Refining a nanobody against a Leptospira helix-turn-helix protein

The target is a DNA-binding helix-turn-helix protein from Leptospira borgpetersenii.

Target sequence: MGKESAQARKSITSSLNVNEVVQNIKDLLEKKKVFLQKSLKEENIAKELGLNLHQLSEIVNVEFGNNFPSLINQYRIEEAKKLLLDHPEKTTSEIGSRAGFSSKSTFYMEFKKFTGTNPNAYRRKKLKSEAAFNKNI

Starting nanobody, numbered sequentially along its chain: QVQLQESGGGLVQAGGSLRLSCKASGITLDDFSTTWYRQAPGKERELVALIFLTGSTKTVDSVKGRFTISRDNVQNTVYLEMNNLKPEDTAVYYCNALDLLSGVEYWGQGTQVTVSS

In silico complex, binder last:
């Protein structure tokens, strides 16, 4: 039953062109925010779209310029940047968890990789800058 | 407990229309991709239409233009609108829901569609 349904799904999705696959990936990330799920794997997306892992990996590489972990972490970090400012009362560790990271160390490493700074410093700088702007120029 | 309940099947003359429903309980179909399958006597079960988790849809060539899959999140129901029915559409129609993360699939019991010539 599961093998037969997977084959049927692959058959019907063989008519998807690359642009349709890219749009479905964007919608899964941007509309459904599947990157928030800590256990998300490339296999999950491949199965949903009726692709094998090689097909999906190639599309992510070519069309998004990333590998799958890096693409997901990019979305998680952009979300974390927003959450850090929207919830100044929450710890940066809690923000990392809400953004889909399963460990604090991975969150801090990826945050520095993408932004050049740590989450605490990012929050302090952005909130201080916003306060100064809102008061006066 | 999770249940998928198909309904709306029956006997119809060629050229007629039916709308099948797949009502879910115990899960929220907006979080699943949903597929209609059919199985004619003595034949393998075949996929007919798919609505992706995102809401985009696909149908097989043999029913393209005649069948439409849709999802109503308020009713927690997926539909298969079948128009211009043909005797070769005669089958038991099954609803399937796929969970993205777990890969678990849920199946309904099926509803019979019979198209007389």
């Amino acid at each position: 039953m599961g093998k037969e349904s997977a084959q049927a799904r692959k058959s019907i999705t063989s008519s998807l062109n690359v642009n349709e696959v890219v749009q479905n990936i964007k919608d899964l990330l941007e509309k459904k925010k599947v990157f928030l799920q800590k256990s998300l794997k490339e296999e999950n997306i491949a199965k949903e779209l009726g692709l094998n892992l090689h097909q999906l990996s190639e599309i992510v590489n070519v069309e998004f310029g990333n590998n799958f972990p890096s693409l997901i972490n990019q979305y998680r970090i952009e979300e974390a940047k927003k959450l850090l400012l929207d919830h100044p009362e929450k710890t940066t560790s809690e923000i990392g968890s809400r953004a889909g990271f399963s460990s604090k160390s991975t969150f801090y490493m990826e945050f520095k990789k993408f932004t050049g700074t740590n989450p605490n410093a990012y929050r302090r700088k952005k909130l201080k800058s916003e306060a100064a702007f809102n008061k006066n120029i | 407990q999770v249940q998928l309940q198909e309904s709306g099947g029956g006997l119809v003359q060629a050229g007629g229309s039916l709308r099948l429903s797949c009502k879910a309980s115990g899960i929220t179909l907006d979080d699943f991709s949903t597929t209609w399958y059919r199985q004619a006597p003595g034949k393998e079960r075949e996929l007919v239409a798919l609505i992706f988790l995102t809401g985009s849809t696909k149908t097989v060539d043999s029913v393209k233009g005649r069948f439409t899959i849709s999802r109503d999140n308020v009713q927690n129901t997926v539909y298969l609108e079948m128009n211009n029915l043909k005797p070769e559409d005669t089958a038991v129609y099954y609803c399937n829901a796929l969970d993205l993360l777990s890969g678990v699939e849920y199946w309904g019991q099926g509803t019979q569609v019979t198209v007389s010539s």

All structures and outcomes described here are computed predictions, not laboratory measurements.

The first round makes the replacement Leu98→Trp in the binder's CDR3, and predicted binding is much stronger. Leucine rests against target Lys47 alone, whereas tryptophan also reaches target Met1, Asn44 and Glu48. The broad indole ring probably fills space that leucine leaves open, outweighing some contacts lost by binder Leu100 and Leu101. Binder Gly103 and Glu105 also gain hydrogen bonds to the target's N-terminal backbone. This design becomes the current lead.

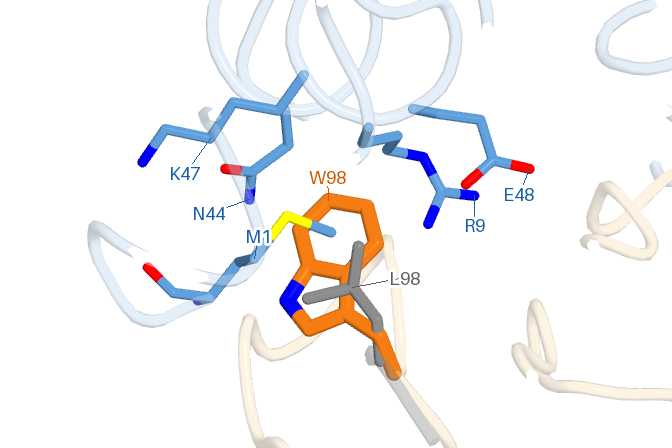
Leu98→Trp, with the old side chain gray, the new one orange, and target Met1, Arg9, Asn44, Lys47 and Glu48 blue. These views use one predicted model apiece and draw its polar contacts as dashes; the discussion ignores those that don't recur across predictions.

Round two combines Ser56→Val in CDR2 with Trp98→Val. Predicted binding is much weaker, and the complex cannot be modelled reliably. Valine can neither reproduce the serine's hydrogen bond to target Asn24 nor span the surface that tryptophan covers. Either loss could be responsible, and neither replacement is kept.

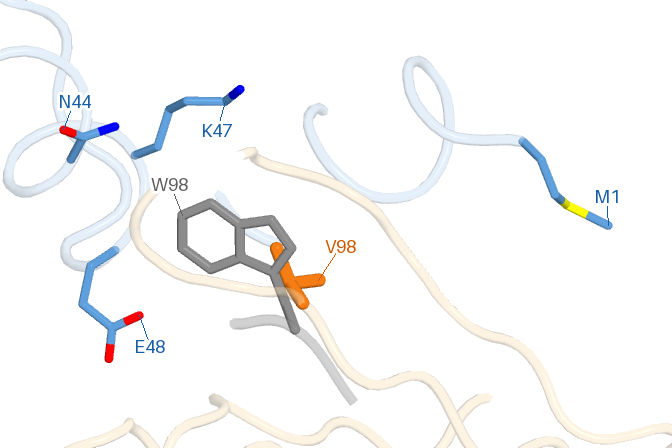
Trp98→Val, shown with target Met1, Asn44, Lys47 and Glu48.

In round three, Leu53→Val in CDR2 leaves predicted binding about the same. The shorter side chain gives up target Leu28 but still lies against Lys32, and the backbone hydrogen bond to target Glu48 survives. Leucine's extra reach thus appears to matter little, though the current lead retains it.

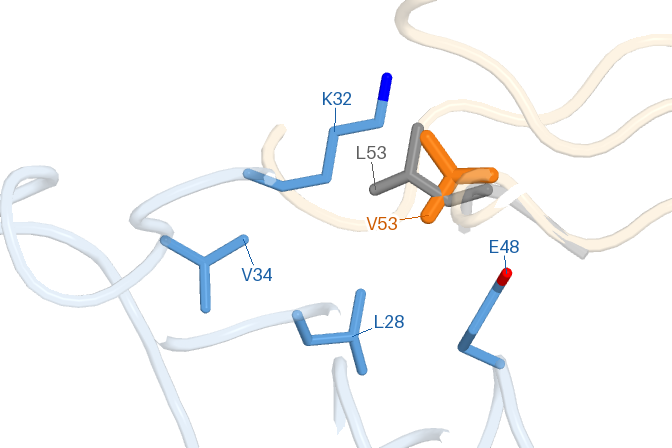
Leu53→Val beside target Leu28, Lys32, Val34 and Glu48.

Round four tries Phe52→Ile in CDR2, which makes predicted binding much weaker. The phenylalanine sits against target Thr13 and Glu48, bridging parts of the target that are distant in sequence. The variant yields no dependable structure, but since isoleucine is also hydrophobic, the ring's size and flat shape are likely what matter. Phe52 stays.

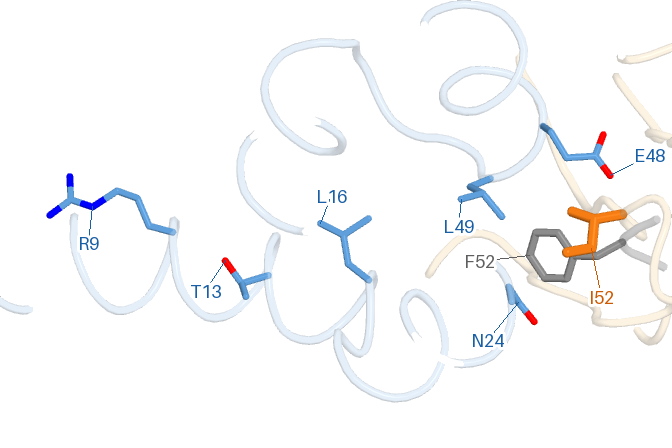
Phe52→Ile among target Arg9, Thr13, Leu16, Asn24, Glu48 and Leu49.

Round five pairs Leu53→Trp with Gly103→Ile in CDR3, and predicted binding is weaker. Tryptophan spreads along the target helix over Asp27, Leu28, Lys31 and Lys32, but the backbone hydrogen bond to target Glu48 disappears. Isoleucine loses the glycine's backbone bond to target Met1 and only grazes Asn44. The whole binder shifts, breaking the links from its Asp30 to target Lys32 and from its Ser33 to target Arg9. Added bulk at either position may force this movement, and both replacements are dropped.

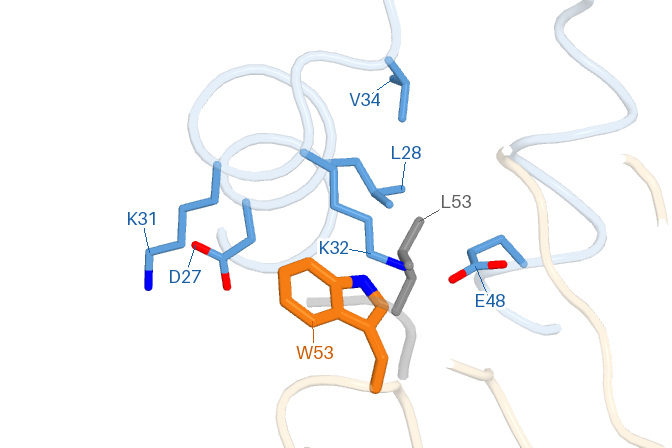
Leu53→Trp with target Asp27, Leu28, Lys31, Lys32, Val34 and Glu48.

With Leu101→Phe in CDR3, round six gives stronger predicted binding. Phenylalanine keeps the leucine's contacts with target Val34 and Gln37 and extends to Leu40 in a target loop. Covering this additional nonpolar surface plausibly accounts for the gain, and Phe101 joins the current lead.

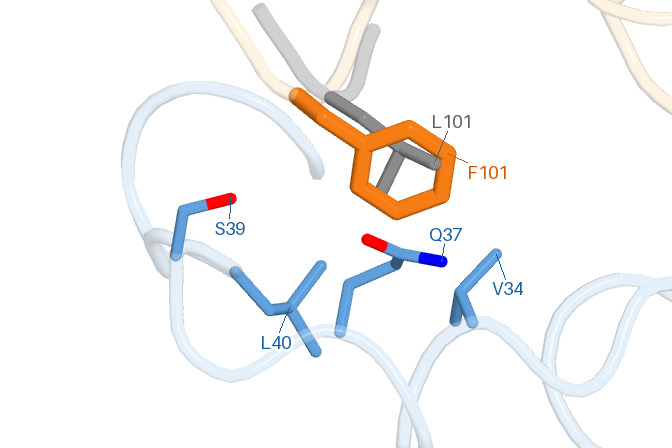
Leu101→Phe near target Val34, Gln37, Ser39 and Leu40.

Round seven introduces Asp30→His in CDR1 and Thr54→Val in CDR2. Predicted binding is stronger. Histidine exchanges the aspartate's salt bridge with target Lys32 for a hydrogen bond, while preserving the backbone bond to that residue. Valine gives up the threonine's hydrogen bond to target Asn24 but remains against Asp27 and Leu28, and binder Leu47 picks up contact with target Arg9. Less polar side chains may be easier to withdraw from water, although neither replacement can be credited separately. Both are carried forward.

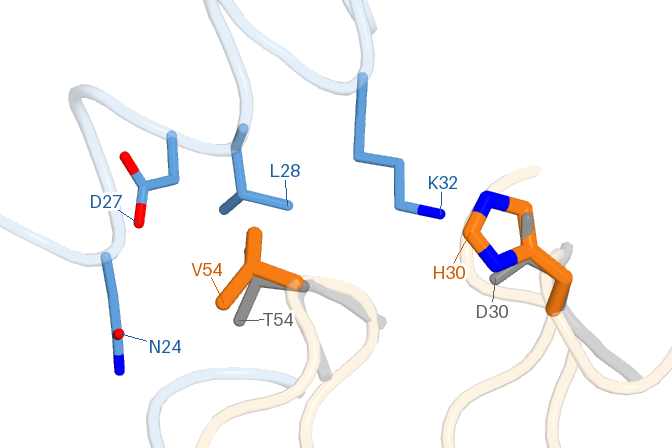
Thr54→Val and Asp30→His with target Asn24, Asp27, Leu28 and Lys32.

In round eight, Phe32→Val in CDR1 strengthens predicted binding. Neither side chain touches the target consistently, and binder Leu47, Leu50 and Leu100 lose packing against target Arg9, Ile12 and Asn44, respectively. The contacts therefore do not explain the gain. Val32 enters the current lead.

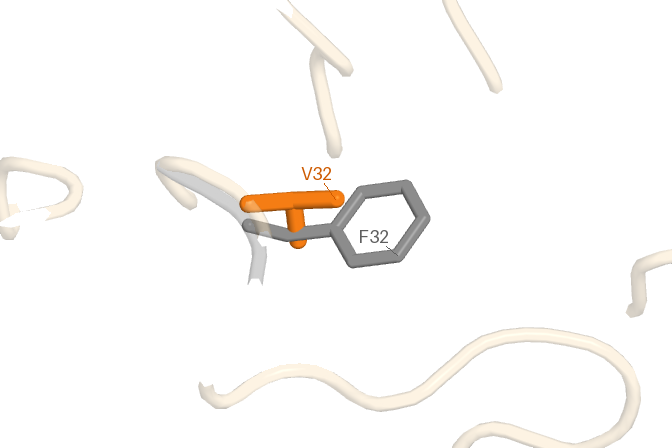
Phe32→Val, with no target residue near enough to be drawn.

Round nine tests Glu105→Asp in CDR3, and predicted binding is weaker. Glutamate lies against target Met1 and hydrogen-bonds to Ser5 and the backbone of Gly2. Aspartate engages only Met1, through packing and a bond to its backbone. Because the charge is unchanged, the shorter reach is the likely cause. Glu105 is retained.

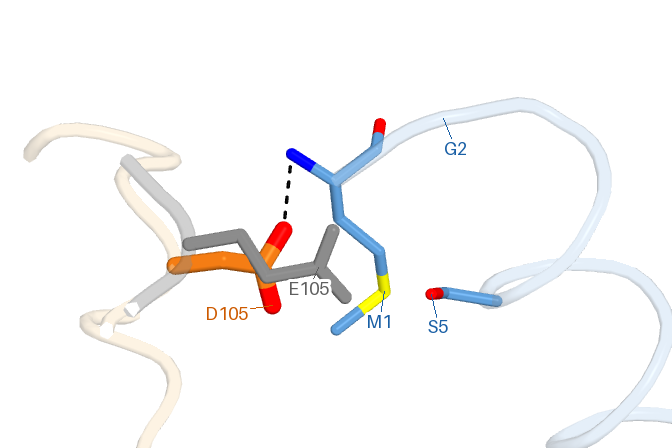
Glu105→Asp beside target Met1, Gly2 and Ser5.

His30→Arg and Phe101→Pro come together in round ten, giving weaker predicted binding. Arginine keeps the backbone hydrogen bond to target Lys32, but sets a positive charge beside that lysine where histidine offered a side-chain bond. Proline still meets target Gln37 and gains a backbone hydrogen bond to Ser39, yet leaves Val34 and Leu40. Repulsion, lost packing or both may be at work, and the current lead stands.

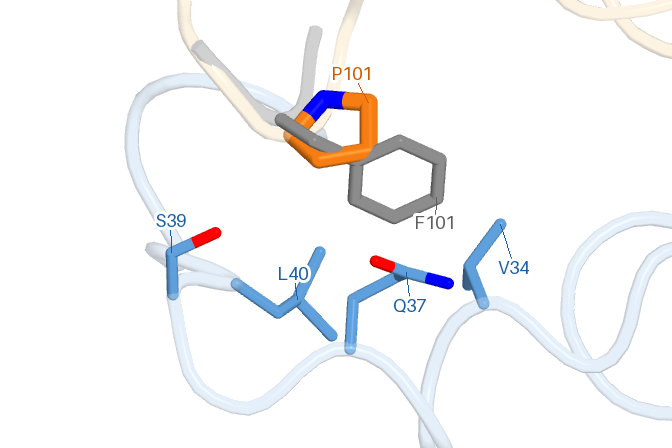
Phe101→Pro with target Val34, Gln37, Ser39 and Leu40.

Round eleven makes the replacement Glu105→Asn, and predicted binding weakens. Asparagine merely brushes target Gly2, Ser5 and Lys47, without the glutamate's hydrogen bonds, and binder Trp98 and Gly103 both lose hold of target Met1. Taken with the aspartate result, this suggests that the long glutamate side chain helps secure the target's N-terminus. The replacement is discarded.

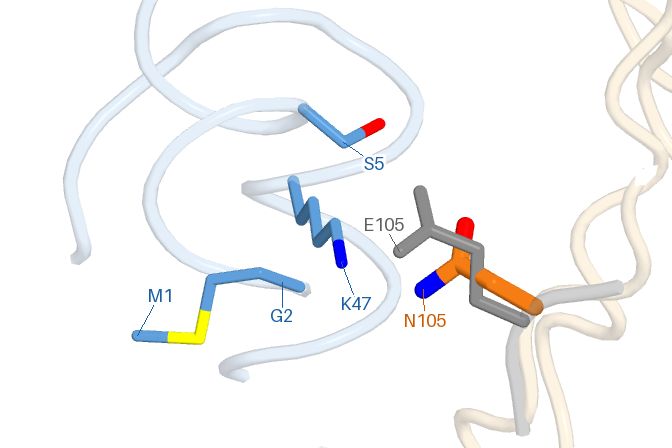
Glu105→Asn near target Met1, Gly2, Ser5 and Lys47.

After Val54→Ser in round twelve, predicted binding is essentially unchanged. Serine trades the valine's packing against target Asp27 and Leu28 for a hydrogen bond to Asn24, while other contacts come and go across the interface. The position seems to accept either a small polar or a small nonpolar residue. The current lead keeps Val54.

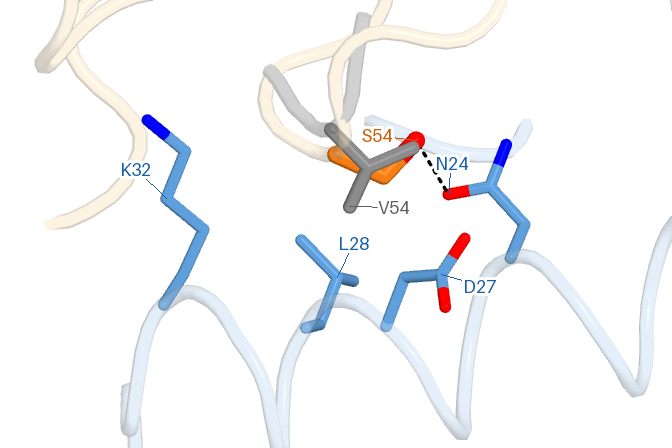
Val54→Ser alongside target Asn24, Asp27, Leu28 and Lys32.

Round thirteen joins Lys58→Leu in CDR2 with Phe101→Val, and predicted binding is stronger. Leucine loses the lysine's hydrogen bond to target Ser15, but keeps Ile12 and Leu16 and adds Thr13. Binder Phe52 now reaches target Leu16 as well. Valine retains target Gln37 while giving up Val34 and Leu40, and binder Gly103 loses its bond to target Met1. Leucine may suit the largely nonpolar patch around target Ile12 well enough to offset these losses, but neither replacement is tested alone. Both pass into the current lead.

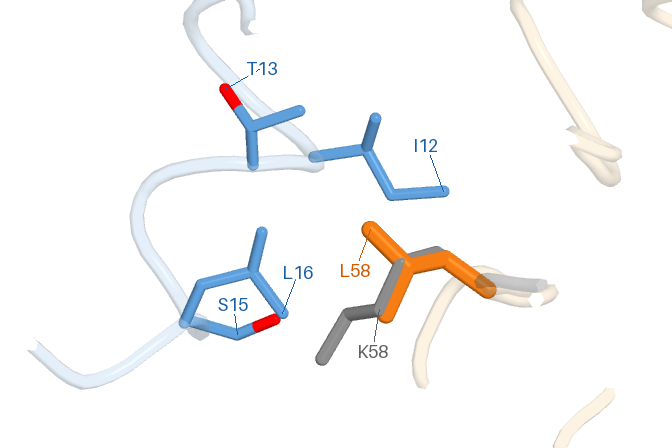
Lys58→Leu with target Ile12, Thr13, Ser15 and Leu16.

In round fourteen, Phe52→Ser makes predicted binding much weaker. No reliable arrangement of the complex emerges, and a small polar side chain presumably cannot fill the ring's place against target Thr13, Leu16 and Glu48. As with isoleucine, the result points to a need for a large, flat side chain, and Phe52 remains.

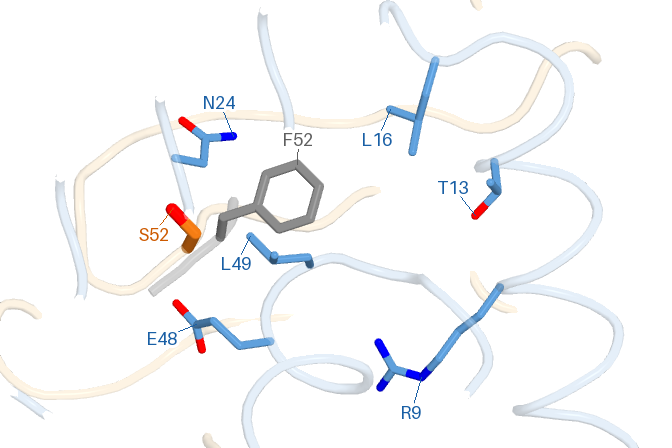
Phe52→Ser among target Arg9, Thr13, Leu16, Asn24, Glu48 and Leu49.

Round fifteen tries Gly103→Thr, with no appreciable change in predicted binding. Both residues only skim target Met1 and Asn44, although binder Phe52 gains contact with target Leu49. The glycine's backbone bond to Met1 is already absent from the current lead, so there may be little here to disturb. The replacement is not adopted.

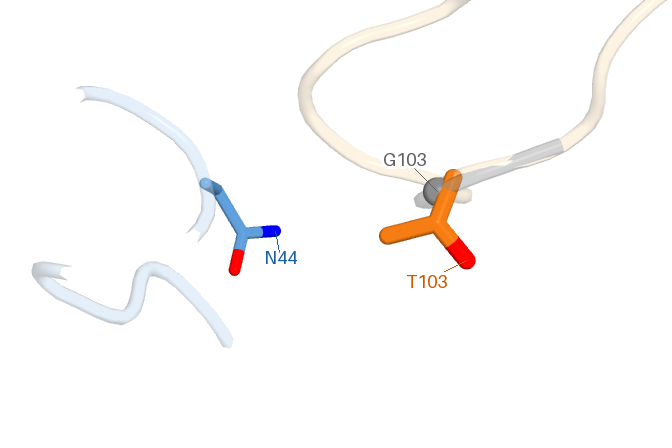
Gly103→Thr beside target Asn44.

The best design overall is the one from round thirteen, and its predicted binding is much stronger than that of the starting nanobody. Its net replacements are Asp30→His, Phe32→Val, Thr54→Val, Lys58→Leu, Leu98→Trp and Leu101→Val.

Final sequence: QVQLQESGGGLVQAGGSLRLSCKASGITLHDVSTTWYRQAPGKERELVALIFLVGSTLTVDSVKGRFTISRDNVQNTVYLEMNNLKPEDTAVYYCNAWDLVSGVEYWGQGTQVTVSS

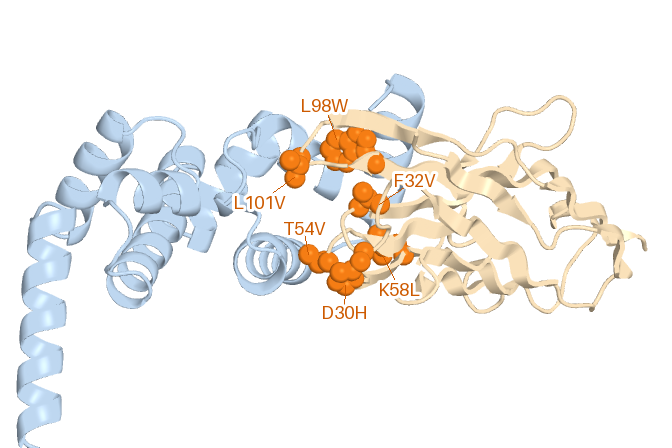
The final complex, with the target pale blue, the binder pale orange, and side chains that differ from the start as orange spheres.

Against this target, the predictions favor a binder built around large aromatic side chains: Trp98 against target Met1, Asn44, Lys47 and Glu48, and Phe52 against target Thr13, Leu16 and Glu48. They also favor glutamate at binder position 105, long enough to hydrogen-bond to target Gly2 and Ser5. Paired replacements give less direct support to binder Leu58 on the target's Ile12 and Leu16 patch and to binder His30 beside target Lys32. Binder Val32 is favored for reasons the contacts do not reveal.

Elsewhere the binder has more freedom. Position 53 accepts leucine or valine, position 54 valine or serine, and position 103 glycine or threonine. At position 101, phenylalanine improves on leucine, though the best design carries valine. The predictions argue against removing the ring at 52 or shortening the side chain at 105. Less certainly, since these replacements come in pairs, they also discourage valine at 56 and 98, added bulk at 53 and 103, proline at 101, and an extra positive charge next to target Lys32.